# Substitutions in a nanobody against Speedy protein E5-like isoform X2

The surface covered by this nanobody lay mostly in the C-terminal half of Speedy protein E5-like isoform X2, from Boreoeutheria. It was built from helices and adjoining loops, with a mixture of acidic, basic and nonpolar side chains. All structures and binding effects described here were computed, and none was measured.

Target sequence: MRGRKRRRSMDVKAAAQESSIPASSSTTSEAISELRSWKKRGQKRNIWTVNHVEGTKLRMNKRRRPSYRPEDQEAFYRLLEDPAIQSFLEADIFLKVSDKYLLSMVVEYFGRVGLPGHLYNRIHFFLALYIASDMEEDNPTSKRSIFQFLLGREHWPDLYKEFLKLKVEFFHAMGHRAWVTPELCEEIQAQNPHHWVWSRVRQCAP

Starting nanobody: EVQLVESGGGVVQPGGSLRLSCVASRIPIARVKNAWYRQTPGNQRDWLATISVNGRINYADSVKGRFTVSRDNAKNTVYLQMNSLRPEDTALYYCRDTLRDYWGQGTLVTVSS

Structure prediction before any mutation:
């Protein structure tokens, strides 16, 4: 079922260009500014952690199956309207890093982290998507396009290590639980079955 | 803090075989998405194979059919069995926890007559 992720070209050097996700200059500038602001302040922990009271609520929620809450879905749909995220989704024309299953995993990952829904922003979205892509793609080239798009051609060599550090922090906040069943993904899709995002079906390679 | 230690590298003639080991500490290997990479001087690290947390294994086309990954949860170890080795397989071989972004130190494989 998830085996379609194994397209398995070994052309490592050309794969990011072959995935065809060009950087958007205006949304890239906004994302760089946000990432640099977080990097300078050292507040990456504030992205995933909340007050002790909020942290207690997050621990309670992760005991449920599924972990996502209505506010996680609301945050996800709100973020789909973010200009950077829209541009990324449009740029992923072959749906290699943003098909409906990967995007369903983002919703569940928000629930596993358990922040108040209004605190999720575009950086959280791309960190979650990177983890989802890592779970479904063994060749590292496709998921590199996620941070290359977010950070842009000029800045990704300087900032990608910081992105990856934040990704590890996000993974820690998820309780190290990145696997999501296809059935849970389909349940998430079924909550809003007519939304355009759930028509993003990845085509199998011949 | 997870640690990965590779071993089993050495010198072997073309057509020979080697088995590399990657021993994990401080976390069960079954919870690690483990990947093997190799690197030649002056080049990027090339992905070879991955064993996912759920046990699914995938290989790069360049090594499919010659290399086999296996996992022994009791020994907390992932193996890379390399058969029909060629001079172009000469490289430093790395074990990686992809989700936590940890790399082992590498083990050198030299294929020469």
């Amino acid at each position: 079922m998830r085996g379609r992720k194994r397209r398995r070209s070994m052309d490592v050097k050309a794969a990011a260009q072959e995935s065809s996700i060009p950087a958007s200059s205006s949304t890239t500038s906004e994302a760089i500014s946000e990432l640099r602001s977080w990097k300078k302040r050292g507040q990456k922990r504030n992205i995933w952690t909340v007050n002790h009271v909020e942290g207690t609520k997050l621990r309670m929620n992760k005991r449920r199956r599924p972990s996502y809450r209505p506010e996680d879905q609301e945050a996800f749909y709100r973020l789909l309207e973010d200009p950077a995220i829209q541009s990324f989704l449009e740029a992923d024309i072959f749906l290699k890093v943003s098909d409906k299953y990967l995007l369903s995993m983002v919703v569940e990952y928000f629930g596993r982290v358990g922040l108040p829904g209004h605190l999720y922003n575009r950086i959280h979205f791309f960190l979650a998507l990177y983890i989802a892509s890592d779970m479904e793609e063994d060749n590292p080239t496709s998921k590199r396009s996620i941070f290359q798009f977010l950070l842009g051609r000029e800045h990704w060599p300087d900032l990608y290590k910081e992105f990856l550090k934040l990704k590890v922090e996000f993974f820690h906040a998820m309780g190290h639980r990145a696997w999501v069943t296809p059935e849970l993904c389909e349940e998430i899709q079924a909550q809003n079955p007519h939304h355009w995002v759930w028509s993003r079906v990845r085509q199998c390679a011949p | 803090e997870v640690q990965l230690v590779e071993s089993g590298g050495g010198v072997v003639q073309p057509g020979g075989s080697l088995r590399l080991s990657c021993v994990a500490s401080r976390i069960p290997i079954a919870r690690v998405k483990n990947a093997w990479y190799r690197q030649t001087p002056g080049n990027q690290r090339d992905w070879l194979a991955t064993i996912s947390v759920n046990g699914r294994i995938n290989y790069a086309d360049s090594v499919k059919g010659r290399f086999t990954v296996s996992r022994d949860n009791a020994k907390n170890t992932v193996y890379l069995q390399m058969n029909s080795l060629r001079p172009e397989d000469t490289a430093l071989y790395y074990c990686r926890d992809t989700l936590r972004d940890y790399w082992g130190q590498g083990t050198l494989v030299t294929v020469s007559s």

Residues are numbered sequentially along each chain, without an antibody numbering scheme. Every substitution was made in the nanobody, and each variant was built on and compared with the incumbent, the best design up to that point.

## Asn58Glu

Asn58Glu, in CDR2, was predicted to bind more weakly than the starting design. It exchanged a neutral amide for a negative charge, but neither design could be placed reliably on the target, so no contact could explain the difference. The starting design remained the incumbent.

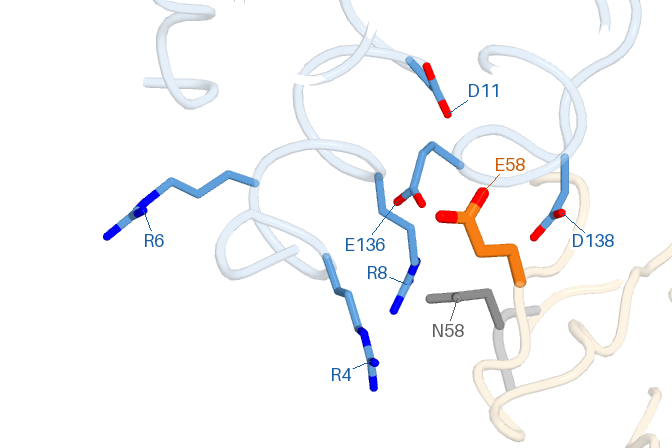
Asn58Glu near target Arg6, Glu136 and Asp138, with the old side chain in gray, the new one in orange and target residues in blue. Throughout, dashed lines are the polar contacts of just the one model drawn; the description keeps to bonds found in a majority of the models.

## Leu99Val

Predicted binding was also weaker with Leu99Val in CDR3. Valine is shorter and branches closer to the backbone, which may have reduced its reach, although the binding geometry was again too uncertain to tell. Leucine was retained.

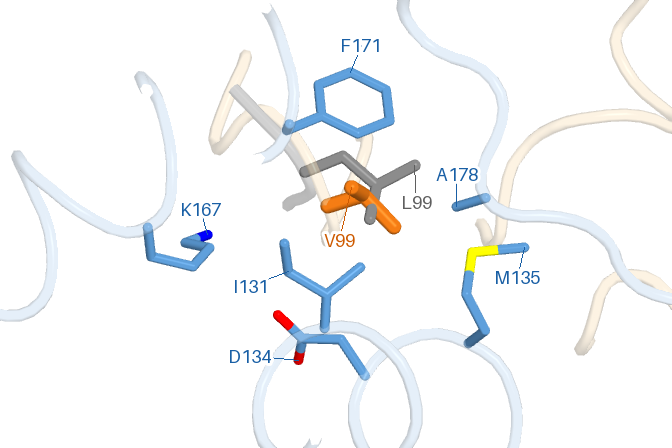
Leu99Val with target Asp134, Met135, Lys167 and Phe171.

## Asp101Glu

The CDR3 substitution Asp101Glu was predicted to bind far more tightly. A well-defined complex now emerged, in which Glu101 lay against the target's helical Leu164, Lys167 and Val168 and formed a salt bridge with Lys167. The extra methylene plausibly let the side chain cover nonpolar surface while bringing its carboxylate to the lysine, though there was no reliable aspartate geometry for comparison. This variant became the incumbent.

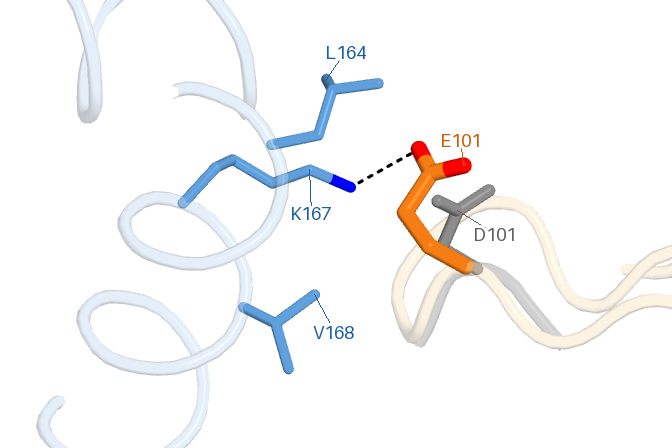
Asp101Glu with target Leu164, Lys167 and Val168.

## Thr98Arg

Thr98Arg, also in CDR3, was predicted to destabilize the complex. Threonine had hydrogen-bonded to target Asp134. Arginine formed a salt bridge there, reached the backbone of Glu137 and Asp138, and kept the position's main-chain hydrogen bond to Lys167.

However, it also approached the target's positively charged Lys143. The nanobody's Lys33 lost its own salt bridge with Asp134 while gaining contact with Met135, and Glu101 left target Leu164. Repulsion and competition for Asp134 probably outweighed the new bonds, and the substitution was dropped.

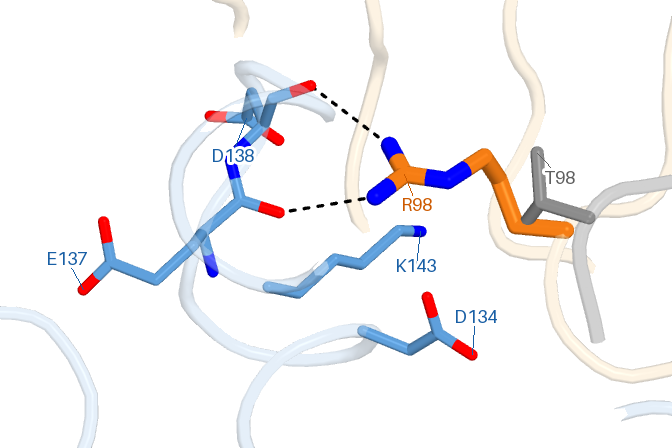
Thr98Arg with target Asp134, Glu137, Asp138 and Lys143.

## Asn58Arg

With Asn58Arg in CDR2, predicted binding was weaker. Asparagine had both touched and hydrogen-bonded to Asp138 in a target loop, whereas arginine only touched it, forming no salt bridge despite the opposite charges. The nanobody shifted, and its framework Trp47 lost contact with the same aspartate. Together with the glutamate result, this suggested that a compact, neutral amide suited the position, so Asn58 stayed.

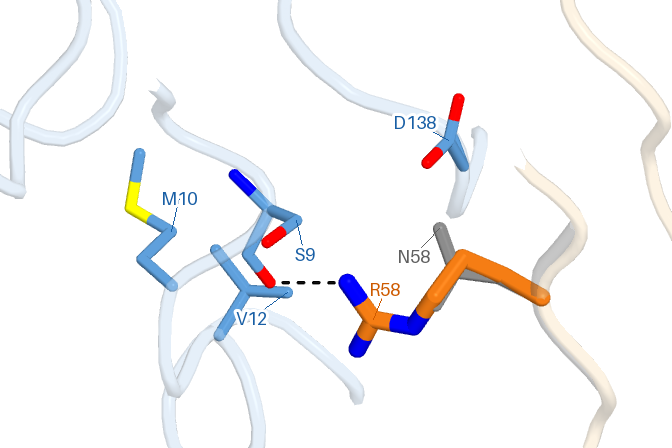
Asn58Arg with target Ser9, Met10, Val12 and Asp138, the old binder laid onto the new pose.

## Lys33Arg + Leu99Phe

Combining Lys33Arg in CDR1 with Leu99Phe in CDR3 made predicted binding far weaker. In the incumbent, Lys33 formed salt bridges with target Asp134 and Asp138 and hydrogen bonds to the backbone of Asp134 and Glu137. Leu99 rested on target Met135 and Phe171, with a main-chain hydrogen bond to Lys167.

The variant no longer settled into a reliable binding position and was set aside. Either bulkier side chain might have been hard to accommodate, but their effects could not be separated.

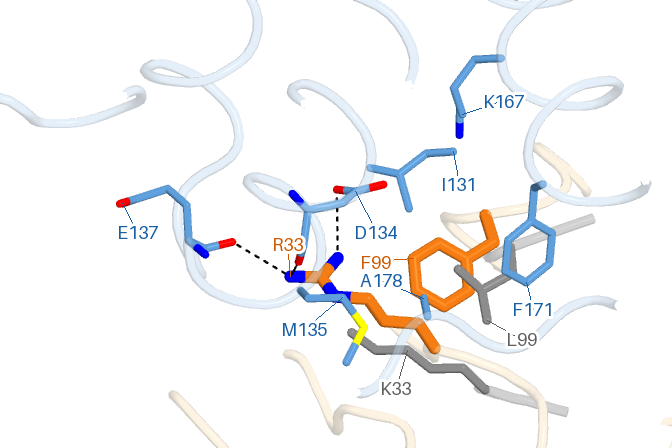
Lys33Arg + Leu99Phe with target Asp134, Met135, Glu137, Lys167 and Phe171.

## Ser52Asn + Arg100Leu

Ser52Asn in CDR2, together with Arg100Leu in CDR3, was predicted to stabilize the complex. Serine had only grazed target Asp138, while asparagine hydrogen-bonded to the backbone of Met135. Leu100 lay on target Phe171 as arginine had, offering the ring an uncharged, nonpolar partner.

The nanobody also moved. Its CDR1 residues Ile27 and Arg31 met target His176, Arg31 bonded to the backbone of Gly175, and Trp47 left target Asn139 and Pro140. The gain could have come from either substitution or both, and the pair was carried forward.

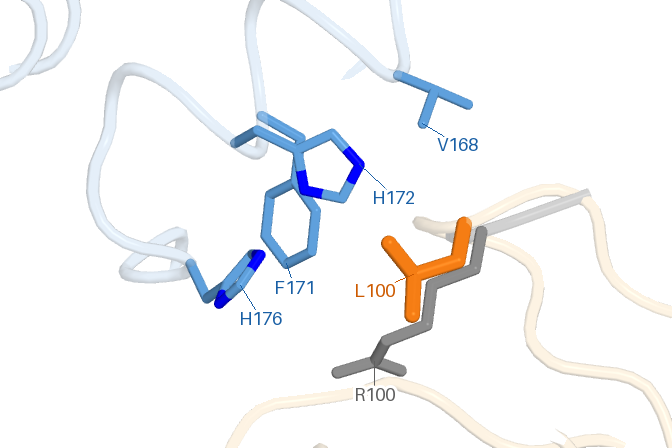
Arg100Leu with target Val168, Phe171, His172 and His176.

## Arg31Lys + Val32Thr

The CDR1 pair Arg31Lys + Val32Thr left predicted binding essentially unchanged. Arginine's hydrogen bond to target Gly175 disappeared, and lysine merely brushed Phe171 and His176. Valine had rested on Phe171, but the more polar threonine made no persistent contact. The nanobody's Arg96 also came near the like-charged target Lys143. These losses carried no evident cost, hinting that this edge of the interface was tolerant. The incumbent was kept.

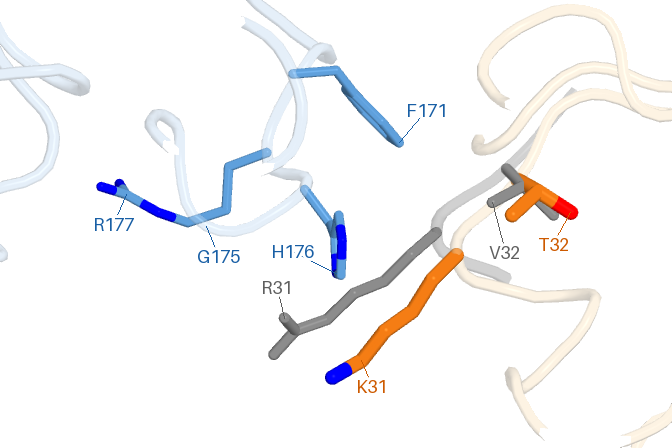
Arg31Lys + Val32Thr with target Phe171, Gly175, His176 and Arg177.

## Thr50Lys

Thr50Lys in CDR2 made little difference to predicted binding. Lysine kept threonine's contact with target Asp138 and added a salt bridge. Meanwhile, the hydrogen bonds from Asn58 to Asp138 and from Asn52 to the target's Met135 backbone were lost. The new charge pair may simply have offset those losses, and it was not adopted.

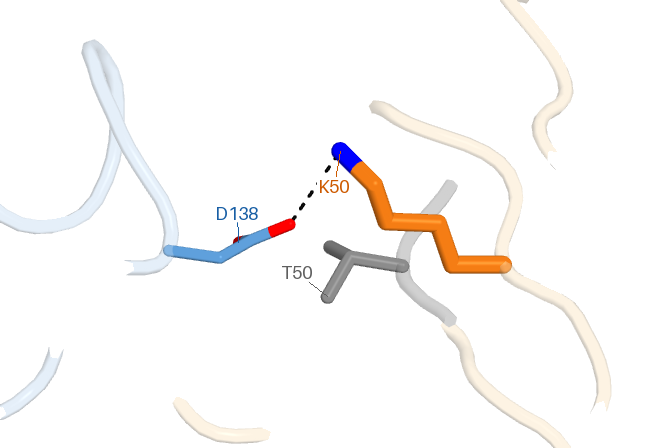
Thr50Lys with target Asp138.

## Asn54Pro

The CDR2 variant Asn54Pro was predicted to bind more tightly. Both side chains lay against Trp179 in a target loop, and Asn52 lost its hydrogen bond to the Met135 backbone, so the contacts alone did not explain the gain. Proline's nonpolar ring may have suited the indole better, or its restricted backbone may have steadied CDR2. It joined the incumbent.

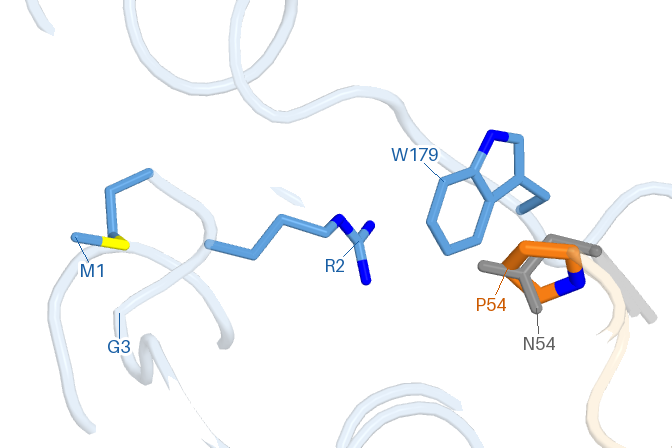
Asn54Pro with target Met1, Arg2, Gly3 and Trp179.

## Glu101Leu

Glu101Leu in CDR3 was predicted to destabilize the complex greatly. Leucine still covered target Leu164 and Val168, but lost both the packing and the salt bridge with Lys167. Nonpolar contact alone therefore seemed insufficient. Given the earlier result with aspartate, the position apparently needed both a negative charge and glutamate's length, and Glu101 was retained.

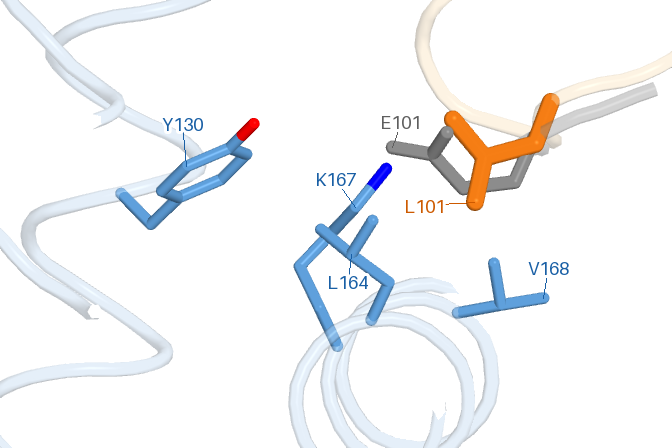
Glu101Leu with target Tyr130, Leu164, Lys167 and Val168.

## Lys33His + Val53His

Predicted binding was much weaker for Lys33His in CDR1 plus Val53His in CDR2. His33 hydrogen-bonded to target Asp134, but lysine's salt bridges and its bond to the Glu137 backbone were gone. Valine had touched target Met135 and Trp179, whereas His53 touched only Trp179. A shorter, mostly neutral residue at the acidic site and a polar ring at the nonpolar one could each have contributed. Neither was kept.

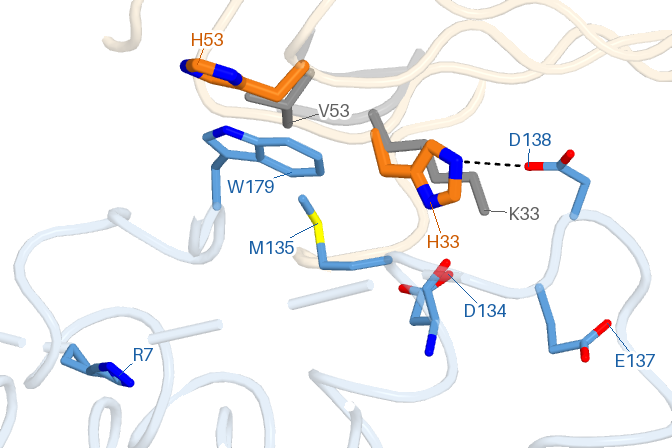
Lys33His + Val53His with target Asp134, Met135, Glu137, Asp138 and Trp179.

## Leu99Trp

Leu99Trp in CDR3 was predicted to bind far more weakly. Leucine had touched target Asp134, Met135 and Phe171 and made a main-chain hydrogen bond to Lys167. Tryptophan kept only the Phe171 contact.

As the nanobody shifted, Thr98 lost its bond to target Asp134 and Glu101 left Val168. New contacts from Lys33 to Met135 and from Trp47 to Asp138 evidently did not compensate. With valine and the phenylalanine-containing pair also faring worse, the site appeared to fit leucine's size and shape, and Leu99 stayed.

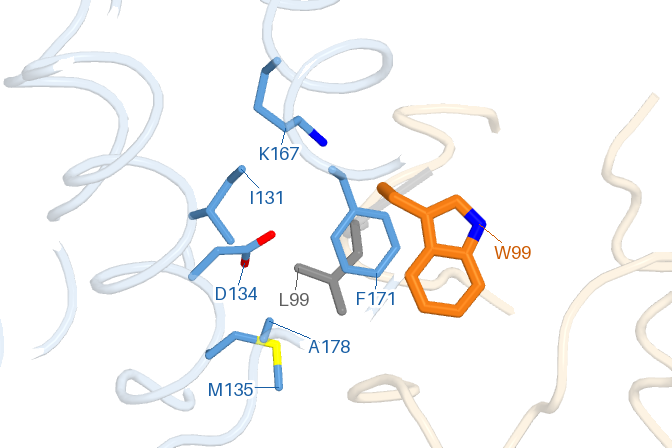
Leu99Trp with target Asp134, Met135, Lys167 and Phe171.

## Lys33Tyr

On its own, Lys33Tyr in CDR1 sharply weakened predicted binding. Tyrosine lay against target Asp134 and Met135 and hydrogen-bonded to Asp138 and the Asp134 backbone, but it could not replace lysine's salt bridges and did not bond to Glu137.

The nanobody moved, bringing Trp47 and Thr98 against the target aspartates, but also placing Glu101 near the like-charged Asp134 and pulling Ile27 and Arg31 off the Gly175–His176 loop. The acidic site seemed to prefer a slender, positively charged side chain, so lysine was retained.

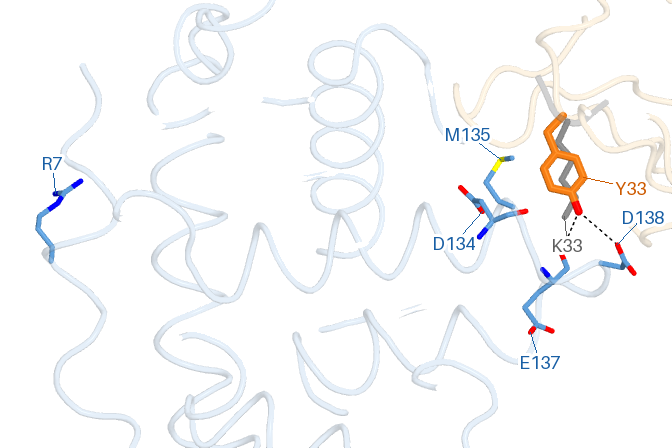
Lys33Tyr with target Asp134, Met135, Glu137 and Asp138.

## Asn34Met + Thr98Ile

Predicted binding was stronger with Asn34Met in CDR1 plus Thr98Ile in CDR3. Neither residue at position 34 made lasting contact with the target, so any effect there was presumably indirect. Isoleucine replaced threonine's hydrogen bond to target Asp134 with packing, while preserving the main-chain bond to Lys167.

The nanobody shifted so that Trp47 touched target Asp138, Thr50 hydrogen-bonded to it, and Asn52 regained the Met135 backbone. Lys33 gave up its salt bridge with Asp134 but kept the one with Asp138. The new seating may explain the gain, though neither substitution could be credited alone. Both were carried forward.

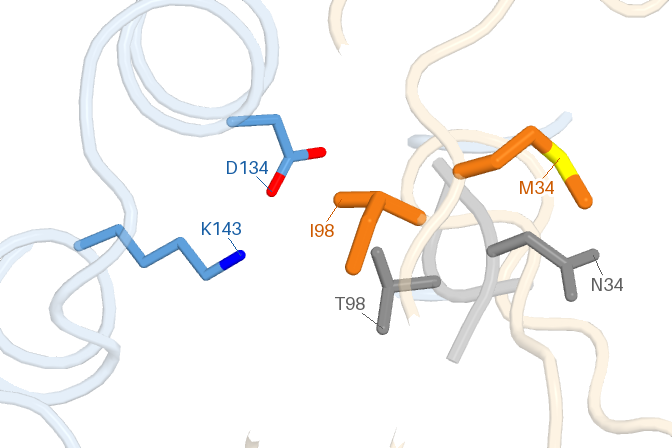
Asn34Met + Thr98Ile with target Asp134 and Lys143.

## The resulting design

The best design overall carried Asn34Met + Ser52Asn + Asn54Pro + Thr98Ile + Arg100Leu + Asp101Glu. It was predicted to bind far more tightly than the starting nanobody, with a confidently modelled interface.

Final nanobody: EVQLVESGGGVVQPGGSLRLSCVASRIPIARVKMAWYRQTPGNQRDWLATINVPGRINYADSVKGRFTVSRDNAKNTVYLQMNSLRPEDTALYYCRDILLEYWGQGTLVTVSS

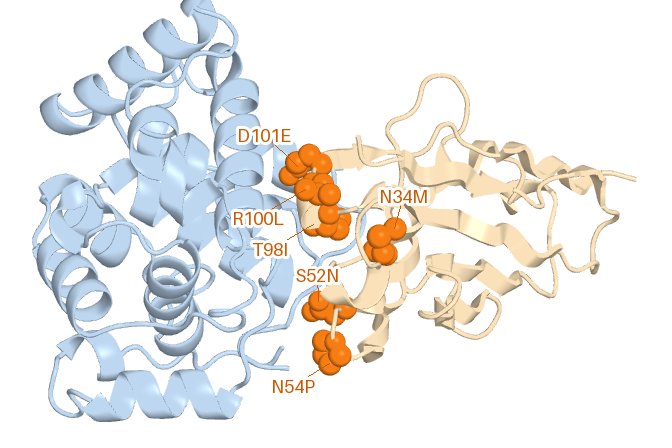
The whole final complex, with the target in pale blue, the nanobody in pale orange and side chains that differ from the start as orange spheres.

## What the predictions favored for this target

The predictions favored a glutamate at nanobody position 101, long enough to lie across target Leu164 and Val168 and pair with Lys167. They also favored lysine at position 33, facing the acidic stretch from target Asp134 to Asp138. Small, neutral polar residues completed that region, with Thr50 and Asn58 bonding to Asp138 and Asn52 to the Met135 backbone.

The target's nonpolar patches were best matched by moderately sized nonpolar side chains: Leu99 on Met135 and Phe171, and Pro54 on Trp179. Val53, Ile98 and Leu100 fitted the same pattern, although their support came from paired substitutions. Positions 31 and 32 appeared more forgiving.

The predictions argued against shortening or neutralizing Glu101, replacing Lys33 with an aromatic residue, and making Leu99 smaller or aromatic. Extra positive charge near the target's aspartates was not rewarded either. It made little difference at position 50 and weakened predicted binding at positions 58 and 98, in each case displacing existing contacts.